The binder covers a mostly helical surface on a bacterial DUF3368 domain-containing protein. Leucines and an isoleucine form a hydrophobic patch there, bordered by arginines, a lysine and an aspartate.

Target sequence: MAERRWVINASPLILLGKVNLLDLLPRITSDLLIPPAVVEVVQGGLKDDPARNWLSRATPFFMTTAPALHPTVAAWNLGKGETEVISYAVRSVEYTVIIDDLAARNCALSMGVSTQGTLGVLLLLKKDGLLERVMPFVEDLQSRGMRIDSSLVARIGMLAGEDVG

Starting binder sequence: EEEEEEEEEEEIDEEDLRILQEIAEYGIELHELYKAADIPITKEELREEVREKFKELQKEHGVNLPKGLLKRLLKFVDRLVAQ

Backbone model:
Amino acid sequence: MAERRWVINASPLILLGKVNLLDLLPRITSDLLIPPAVVEVVQGGLKDDPARNWLSRATPFFMTTAPALHPTVAAWNLGKGETEVISYAVRSVEYTVIIDDLAARNCALSMGVSTQGTLGVLLLLKKDGLLERVMPFVEDLQSRGMRIDSSLVARIGMLAGEDVG
Amino acid sequence: EEEEEEEEEEEIDEEDLRILQEIAEYGIELHELYKAADIPITKEELREEVREKFKELQKEHGVNLPKGLLKRLLKFVDRLVAQ
Repeated sequence: MAERRWVINASPLILLGKVNLLDLLPRITSDLLIPPAVVEVVQGGLKDDPARNWLSRATPFFMTTAPALHPTVAAWNLGKGETEVISYAVRSVEYTVIIDDLAARNCALSMGVSTQGTLGVLLLLKKDGLLERVMPFVEDLQSRGMRIDSSLVARIGMLAGEDVG
Repeated sequence: EEEEEEEEEEEIDEEDLRILQEIAEYGIELHELYKAADIPITKEELREEVREKFKELQKEHGVNLPKGLLKRLLKFVDRLVAQ
């Protein structure tokens, strides 16, 4: 089994919450970390937001101490949560940052930090046998306003073995 | 006297920059999806995907992006695959 150590930003939590997949995250990770700035962002969401409601059972994953900010990462002027997840992973390179924002991904990559986005998490869930199909969740996210490049949608179907041909 | 085609930053207008960022995002996301699926993608395959997206967005937006910018995108792709 691949050993997955993740530090996760707010956007993937919010999106995975919208499609009811958050309870699966502990089943595909050996370690899952949520920095304090990310907890704050999710807690600031709408009262009925599924990710906000999920936080009550996610406390085992909360980092007790905010990561020391890396000055190079801070210079990118990203969000506070993005800065915390990347700063942590720069010093703990075995962690993958789960993040969607392009500027944040570029920052992480420039510092040798591995990234994965929400769509990639869906593929990992299927790879580990926790989803029968990925494409209904991609379509659900699109119906909720997630903008996804049409070529990427087709490619996800192909990579998951779900394209209609 | 080979021009270091990238040595002088051509002035990039904001619209062209947004298009290049879209292509870079596409390349990153595509590479991540292949990694998540545990399906190999070669450097040449990813470069070809980026070239095709470059052409597609030029047509879609009715612009001619400087060729030096494609070269930059392809070097970026090479770094993605090398990780």

The 83-residue minibinder lays its first helix across this patch, while its second and third helices reach the edges. Residue numbers above 83 always belong to the target. Every structure and binding effect described here is computed, and none has been measured. Each design adds several mutations to the running best and is compared with it.

## Design 1

The I28Y, E32G, I39V variant is predicted to bind better than the start and becomes the running best. Binder Ile28 rested against target Arg105. Tyrosine keeps that contact, hydrogen bonds to the arginine's backbone and reaches target Leu109. Binder Gly32 gives up glutamate's contacts, including a salt bridge to Arg105, but retains a backbone hydrogen bond to target Gln116. Binder Val39 touches target Leu159, as isoleucine did. The aromatic ring's wider reach may explain the gain, though no mutation is tested alone.

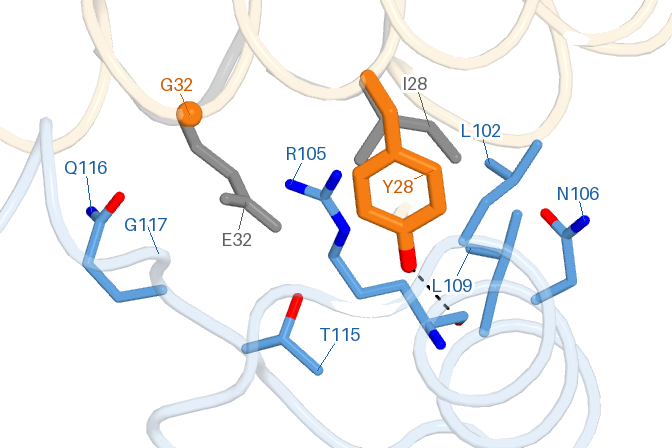
I28Y and E32G near target Arg105, Leu109 and Gln116, with old side chains gray, new ones orange and target residues blue. Here and below, any dashes link polar atoms that lie close in one sampled model; the text counts only contacts that most of the models share.

## Design 2

The predicted effect of K35T, A36W and K53N on binding is strongly unfavorable. Binder Ala36 fits against target Gly120, Leu123 and Leu124. Tryptophan extends to target Trp6 and Ile98, but its bulk may keep the helix from settling. Binder Asn53 offers target Asp149 a hydrogen bond in place of lysine's salt bridge, and Thr35 loses only a glancing contact. Touching more of the target need not mean fitting it better.

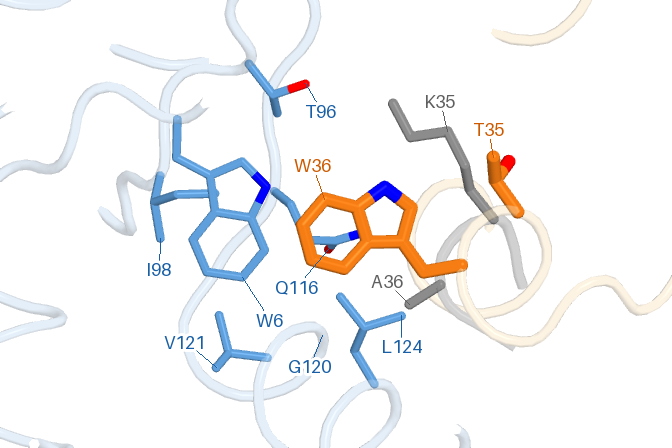
A36W and K35T beside target Trp6, Ile98, Gly120 and Leu124.

## Design 3

Between the running best and the E25R, K53E, L80G, Q83I variant, the running best is by far the better predicted binder. Both charge reversals remove salt bridges: binder position 25 loses target Arg105, and position 53 now presents a negative charge to target Asp149. On the third helix, Gly80 nearly lets go of target Leu109, while Ile83 still touches it but loses a hydrogen bond to the Val113 backbone. Mismatched charges plausibly contribute to the loss.

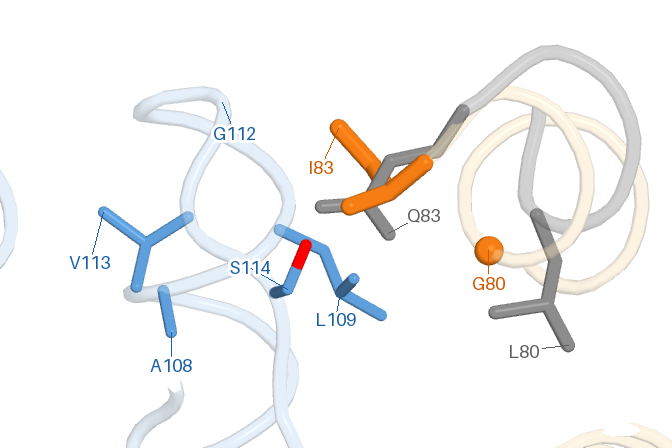
Q83I and L80G near target Leu109, Gly112, Val113 and Ser114.

## Design 4

Modeling suggests that with L30Y, K53A and R79E the binder loses much of its affinity. Binder Tyr30 preserves leucine's packing against target Leu152 and Arg155 and adds a hydrogen bond to the arginine. Position 79 only grazes target Leu109 either way. Binder Ala53, however, loses lysine's links to target Asp149 and Ser151, making it a reasonable suspect.

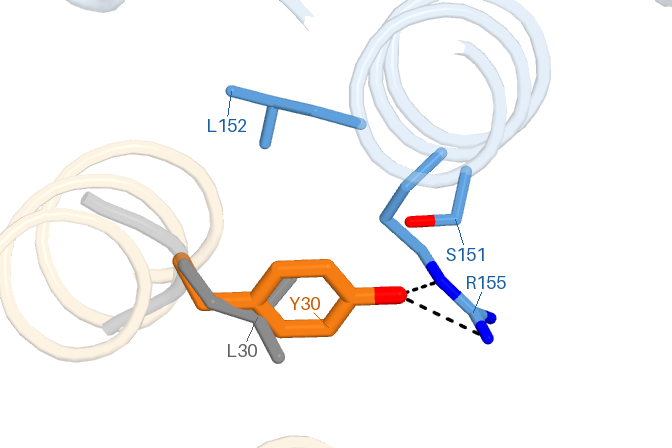
L30Y beside target Ser151, Leu152 and Arg155.

## Design 5

The Y28Q, E29L, A37L, F76Y variant is expected to bind worse than the running best. Binder Gln28 and Tyr76 both hydrogen bond to target Asn106, but both positions lose their packing against Leu109. Binder Leu29 stays on target Leu152 without glutamate's salt bridge to Arg105. The larger Leu37 reaches beyond target Leu159 to Leu123 and Lys127, apparently without making up for those losses.

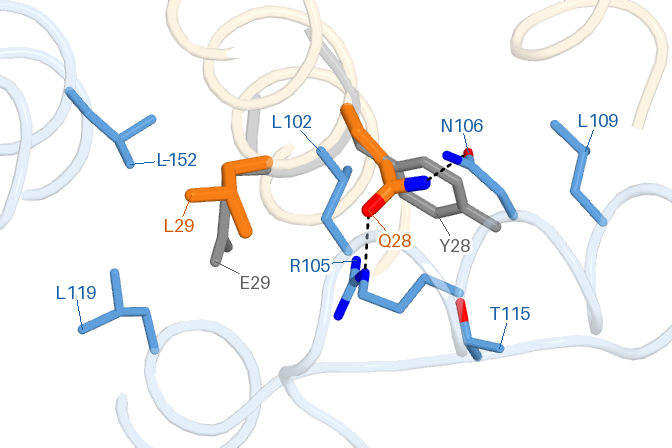
Y28Q and E29L near target Arg105, Asn106, Leu109 and Leu152.

## Design 6

Y28M, L33A and L80I have a sharply unfavorable computed effect on binding. The variant cannot be placed reliably on the target, so only the old contacts offer clues. Binder Leu33 sat among target Leu119, Leu123 and Ile156, where alanine would probably leave a cavity. Methionine also lacks the hydroxyl of binder Tyr28, and Ile80 reshapes a side chain that touched target Leu109.

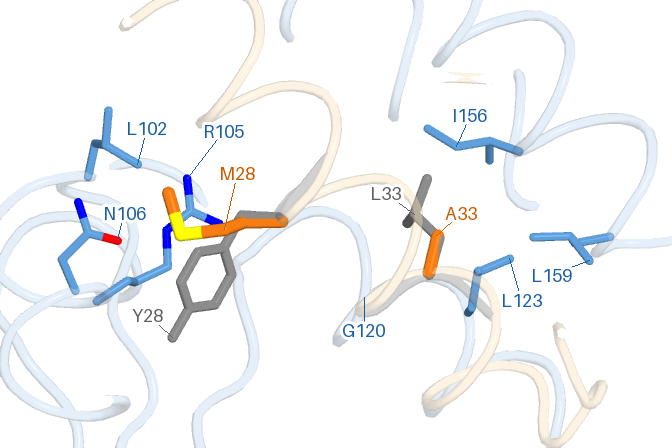
L33A and Y28M laid onto the earlier design's pose, near target Arg105, Leu123 and Ile156.

## Design 7

Against the L30I, Y34P, A37N variant, the running best is predicted to be much the stronger binder. No dependable bound arrangement emerges. Binder Tyr34 lay against target Arg155 and Leu159, and proline, which lacks a backbone amide hydrogen, probably disrupts the helix there. Binder Asn37 would also bring a polar group to Leu159, and Ile30 would alter the fit against target Leu152.

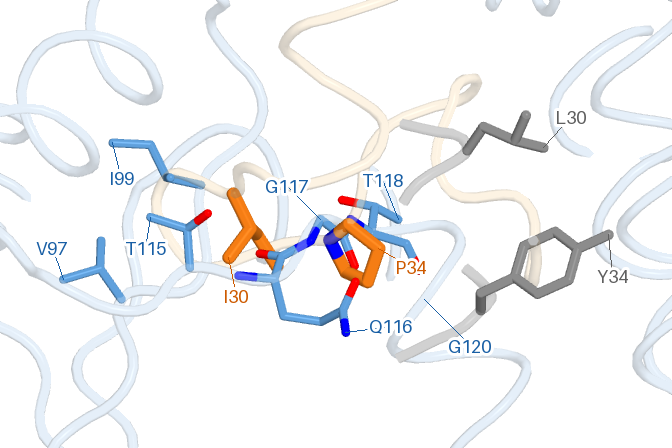
Y34P and L30I laid onto the earlier design's pose, with target Thr115, Gln116 and Gly120 drawn.

## Design 8

With E29W, L33Y, A37D and R79G, modeling suggests a large loss of affinity. The binder's position becomes uncertain, leaving its new contacts unknown. Binder Trp29 cannot form the old salt bridge to target Arg105, Tyr33 may crowd the hydrophobic patch, and Asp37 would put a charge beside target Leu159. Gly79 replaces a marginal contact but could loosen the third helix.

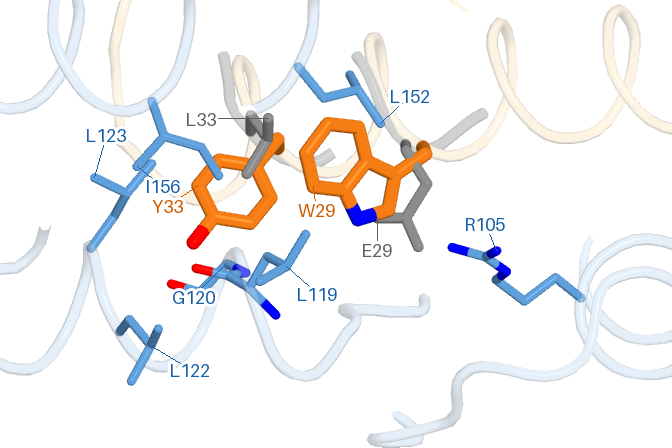
L33Y and E29W laid onto the earlier design's pose, near target Arg105, Leu119, Leu123 and Ile156.

## Design 9

The E10A, E29D, Y34E variant is predicted to bind about as well as the running best, which stays in place. Binder Asp29 retains the salt bridge to target Arg105. Binder Glu34 exchanges tyrosine's hydrogen bond and packing with target Arg155 for a salt bridge and still touches Leu159, so this edge seems to accept either chemistry. Binder position 10 has no lasting contact in either form.

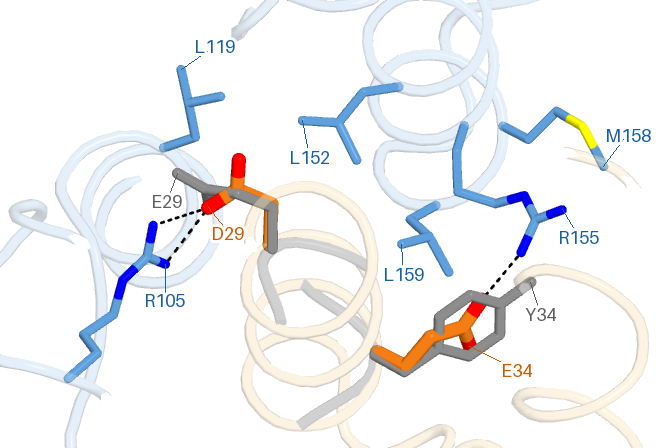
E29D and Y34E near target Arg105, Leu152, Arg155 and Leu159.

## Design 10

The computed effect of L30Y, G32N and Y34P on binding is severely unfavorable, and the model finds no trustworthy placement. Proline again interrupts the binder's main contact helix, removing the tyrosine that met target Arg155. Binder Asn32 adds bulk where glycine approached target Gln116, as does Tyr30 beside Leu152. Any of these could contribute.

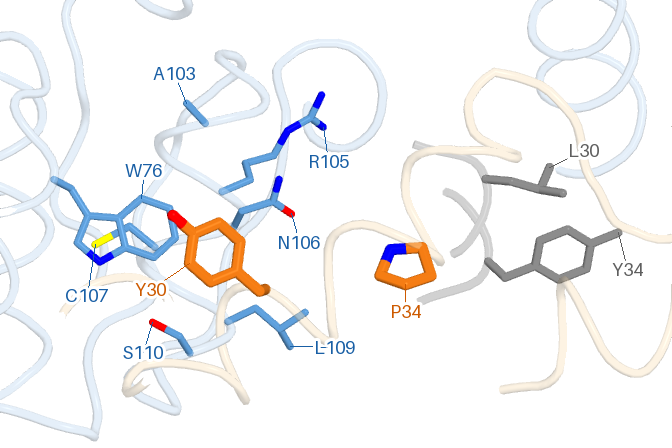
L30Y and Y34P laid onto the earlier design's pose, with target Arg105, Asn106 and Leu109 drawn.

## Design 11

Of the running best and the R18M, E29D, L57K, F76L variant, the better predicted binder is the variant, and all its mutations carry forward. Binder Asp29 keeps target Arg105 and Leu152 while avoiding glutamate's close approach to the negative Asp100. Binder Leu76 touches target Leu109 less than phenylalanine did, Lys57 just brushes Asp149, and position 18 remains off the interface. Elsewhere, binder Ala24 and Tyr28 gain packing against target Leu102. Reduced repulsion may help, but E29D also appears in Design 9 without a net gain, so it cannot take sole credit.

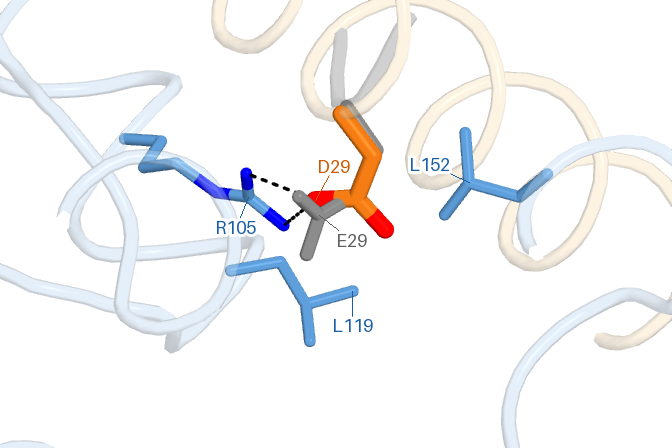
E29D beside target Arg105, Leu119 and Leu152.

## Design 12

Modeling suggests that Y28R, D29W, Y34W and A36V cost the new running best a great deal of affinity. The complex is too uncertain to supply new contacts. Binder Arg28 would place a positive charge beside target Arg105 just as Trp29 removes that residue's acidic partner. Binder Val36 may be too bulky against target Gly120, and Trp34 lacks the tyrosine hydroxyl available to Arg155.

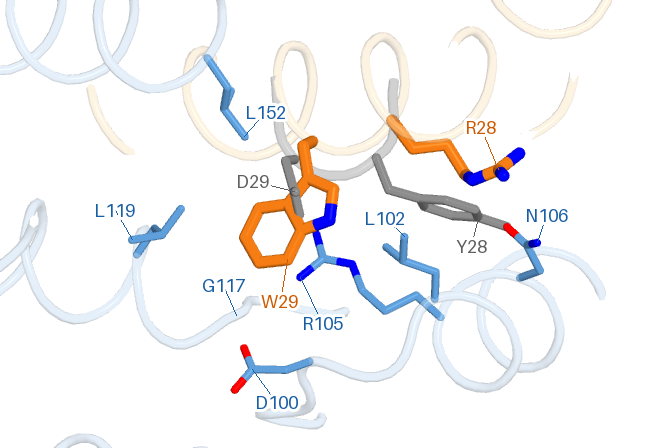
Y28R and D29W with target Asp100, Leu102, Arg105 and Leu152.

## Design 13

The Q21L, Y28E, L33F variant is expected to bind far worse than the running best. Binder Glu28 gains a salt bridge to target Arg105 but abandons tyrosine's contacts with Asn106 and Leu109. Binder Phe33 keeps leucine's hydrophobic partners and adds target Gly120, while Leu21 touches Leu102 as glutamine did. Binder Tyr34 also loses its hydrogen bond to target Arg155. The cause could be the missing ring at 28, crowding at 33, or both.

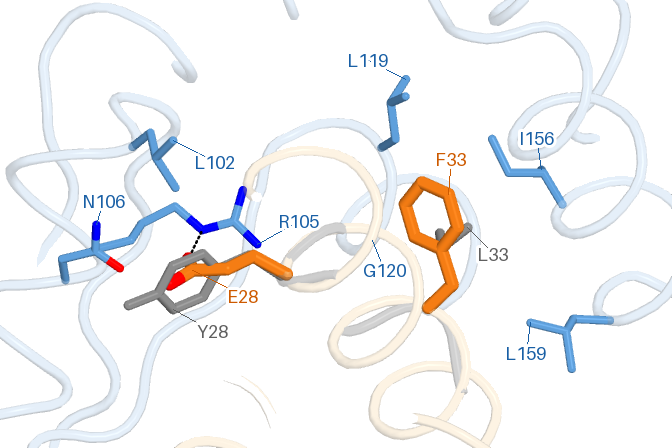
L33F and Y28E near target Arg105, Asn106, Leu119 and Ile156.

## Design 14

Y26F, H31F and Q83N have essentially no predicted effect on binding and are not kept. Binder Phe26 still rests on target Asp149 and Leu152, though it loses Ser151. Binder Asn83 keeps target Leu109 but drops glutamine's hydrogen bond to the Val113 backbone, and position 31 stays out of regular contact. The lost interactions appear dispensable.

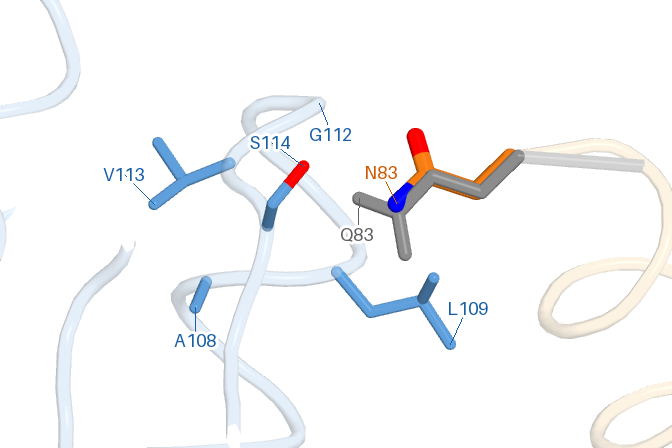
Q83N beside target Leu109 and Val113.

## Design 15

Between the running best and the E10A, Q21D, Q83N variant, neither is clearly the better predicted binder, so the running best stands. Binder Asp21 maintains glutamine's contact with target Leu102, and position 10 remains uninvolved. Binder Asn83 again loses the hydrogen bond to target Val113, this time touching Gly112 as well as Leu109. These outer positions seem forgiving.

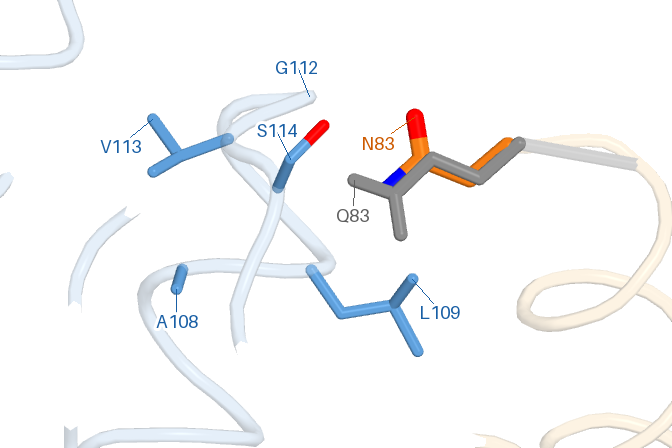
Q83N with target Leu109, Gly112 and Val113.

## Design 16

Modeling suggests that the binder retains about the same affinity with L20V, E25T and Y26F, and the running best is unchanged. Binder Thr25 only skims target Leu102, where glutamate packed, and position 20 makes no persistent contact before or after. Binder Phe26 again loses only target Ser151, suggesting that tyrosine's hydroxyl adds little here.

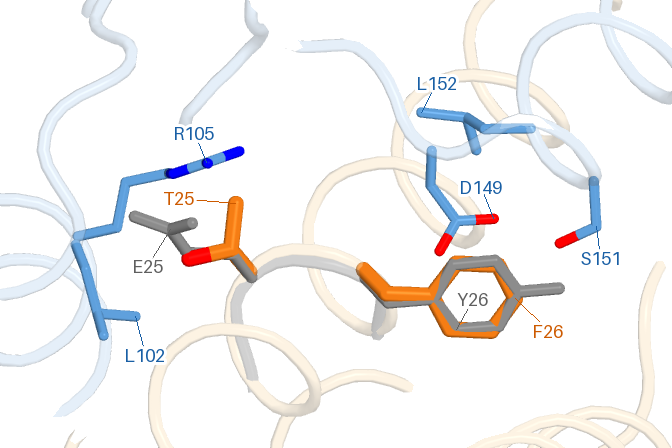
Y26F and E25T near target Leu102, Asp149, Ser151 and Leu152.

## What the predictions favor

Design 11 is the overall best and is predicted to bind far better than the start, with a confidently modeled interface. It carries R18M, I28Y, E29D, E32G, I39V, L57K and F76L.

Final binder sequence: EEEEEEEEEEEIDEEDLMILQEIAEYGYDLHGLYKAADVPITKEELREEVREKFKEKQKEHGVNLPKGLLKRLLKLVDRLVAQ

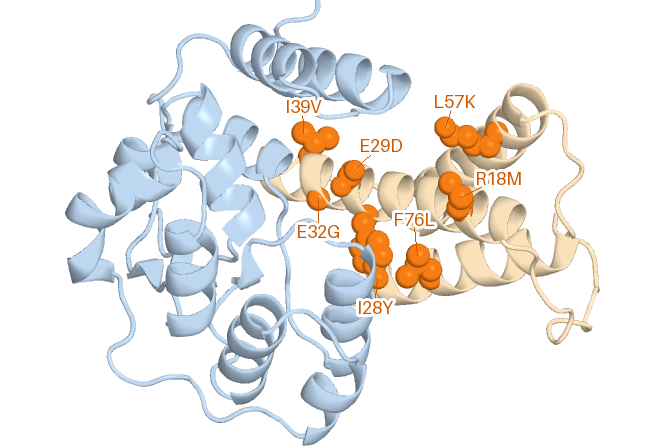
The final complex, with the target pale blue, the binder pale orange and side chains that differ from the start shown as orange spheres.

Because the mutations come in groups, each positional preference is an inference. The predictions favor an unbroken first helix that fits the hydrophobic patch closely. Binder Leu33 sits among target Leu119, Leu123, Leu152 and Ile156, with binder Leu30 alongside and small residues at 32, 36 and 37. Binder Tyr28 combines packing and hydrogen bonding along the target helix from Leu102 to Leu109.

Around this center, the predictions favor complementary polar groups: an acid at binder position 29 for target Arg105, lysine at 53 for target Asp149, and tyrosine or glutamate at 34 for target Arg155. Binder positions 21, 25, 26 and 83 tolerate modest changes. The mutations to avoid are those that put proline in the first helix, shrink or enlarge Leu33, replace Tyr28, add bulk at 36 or 37, or remove the charge at 29 or 53.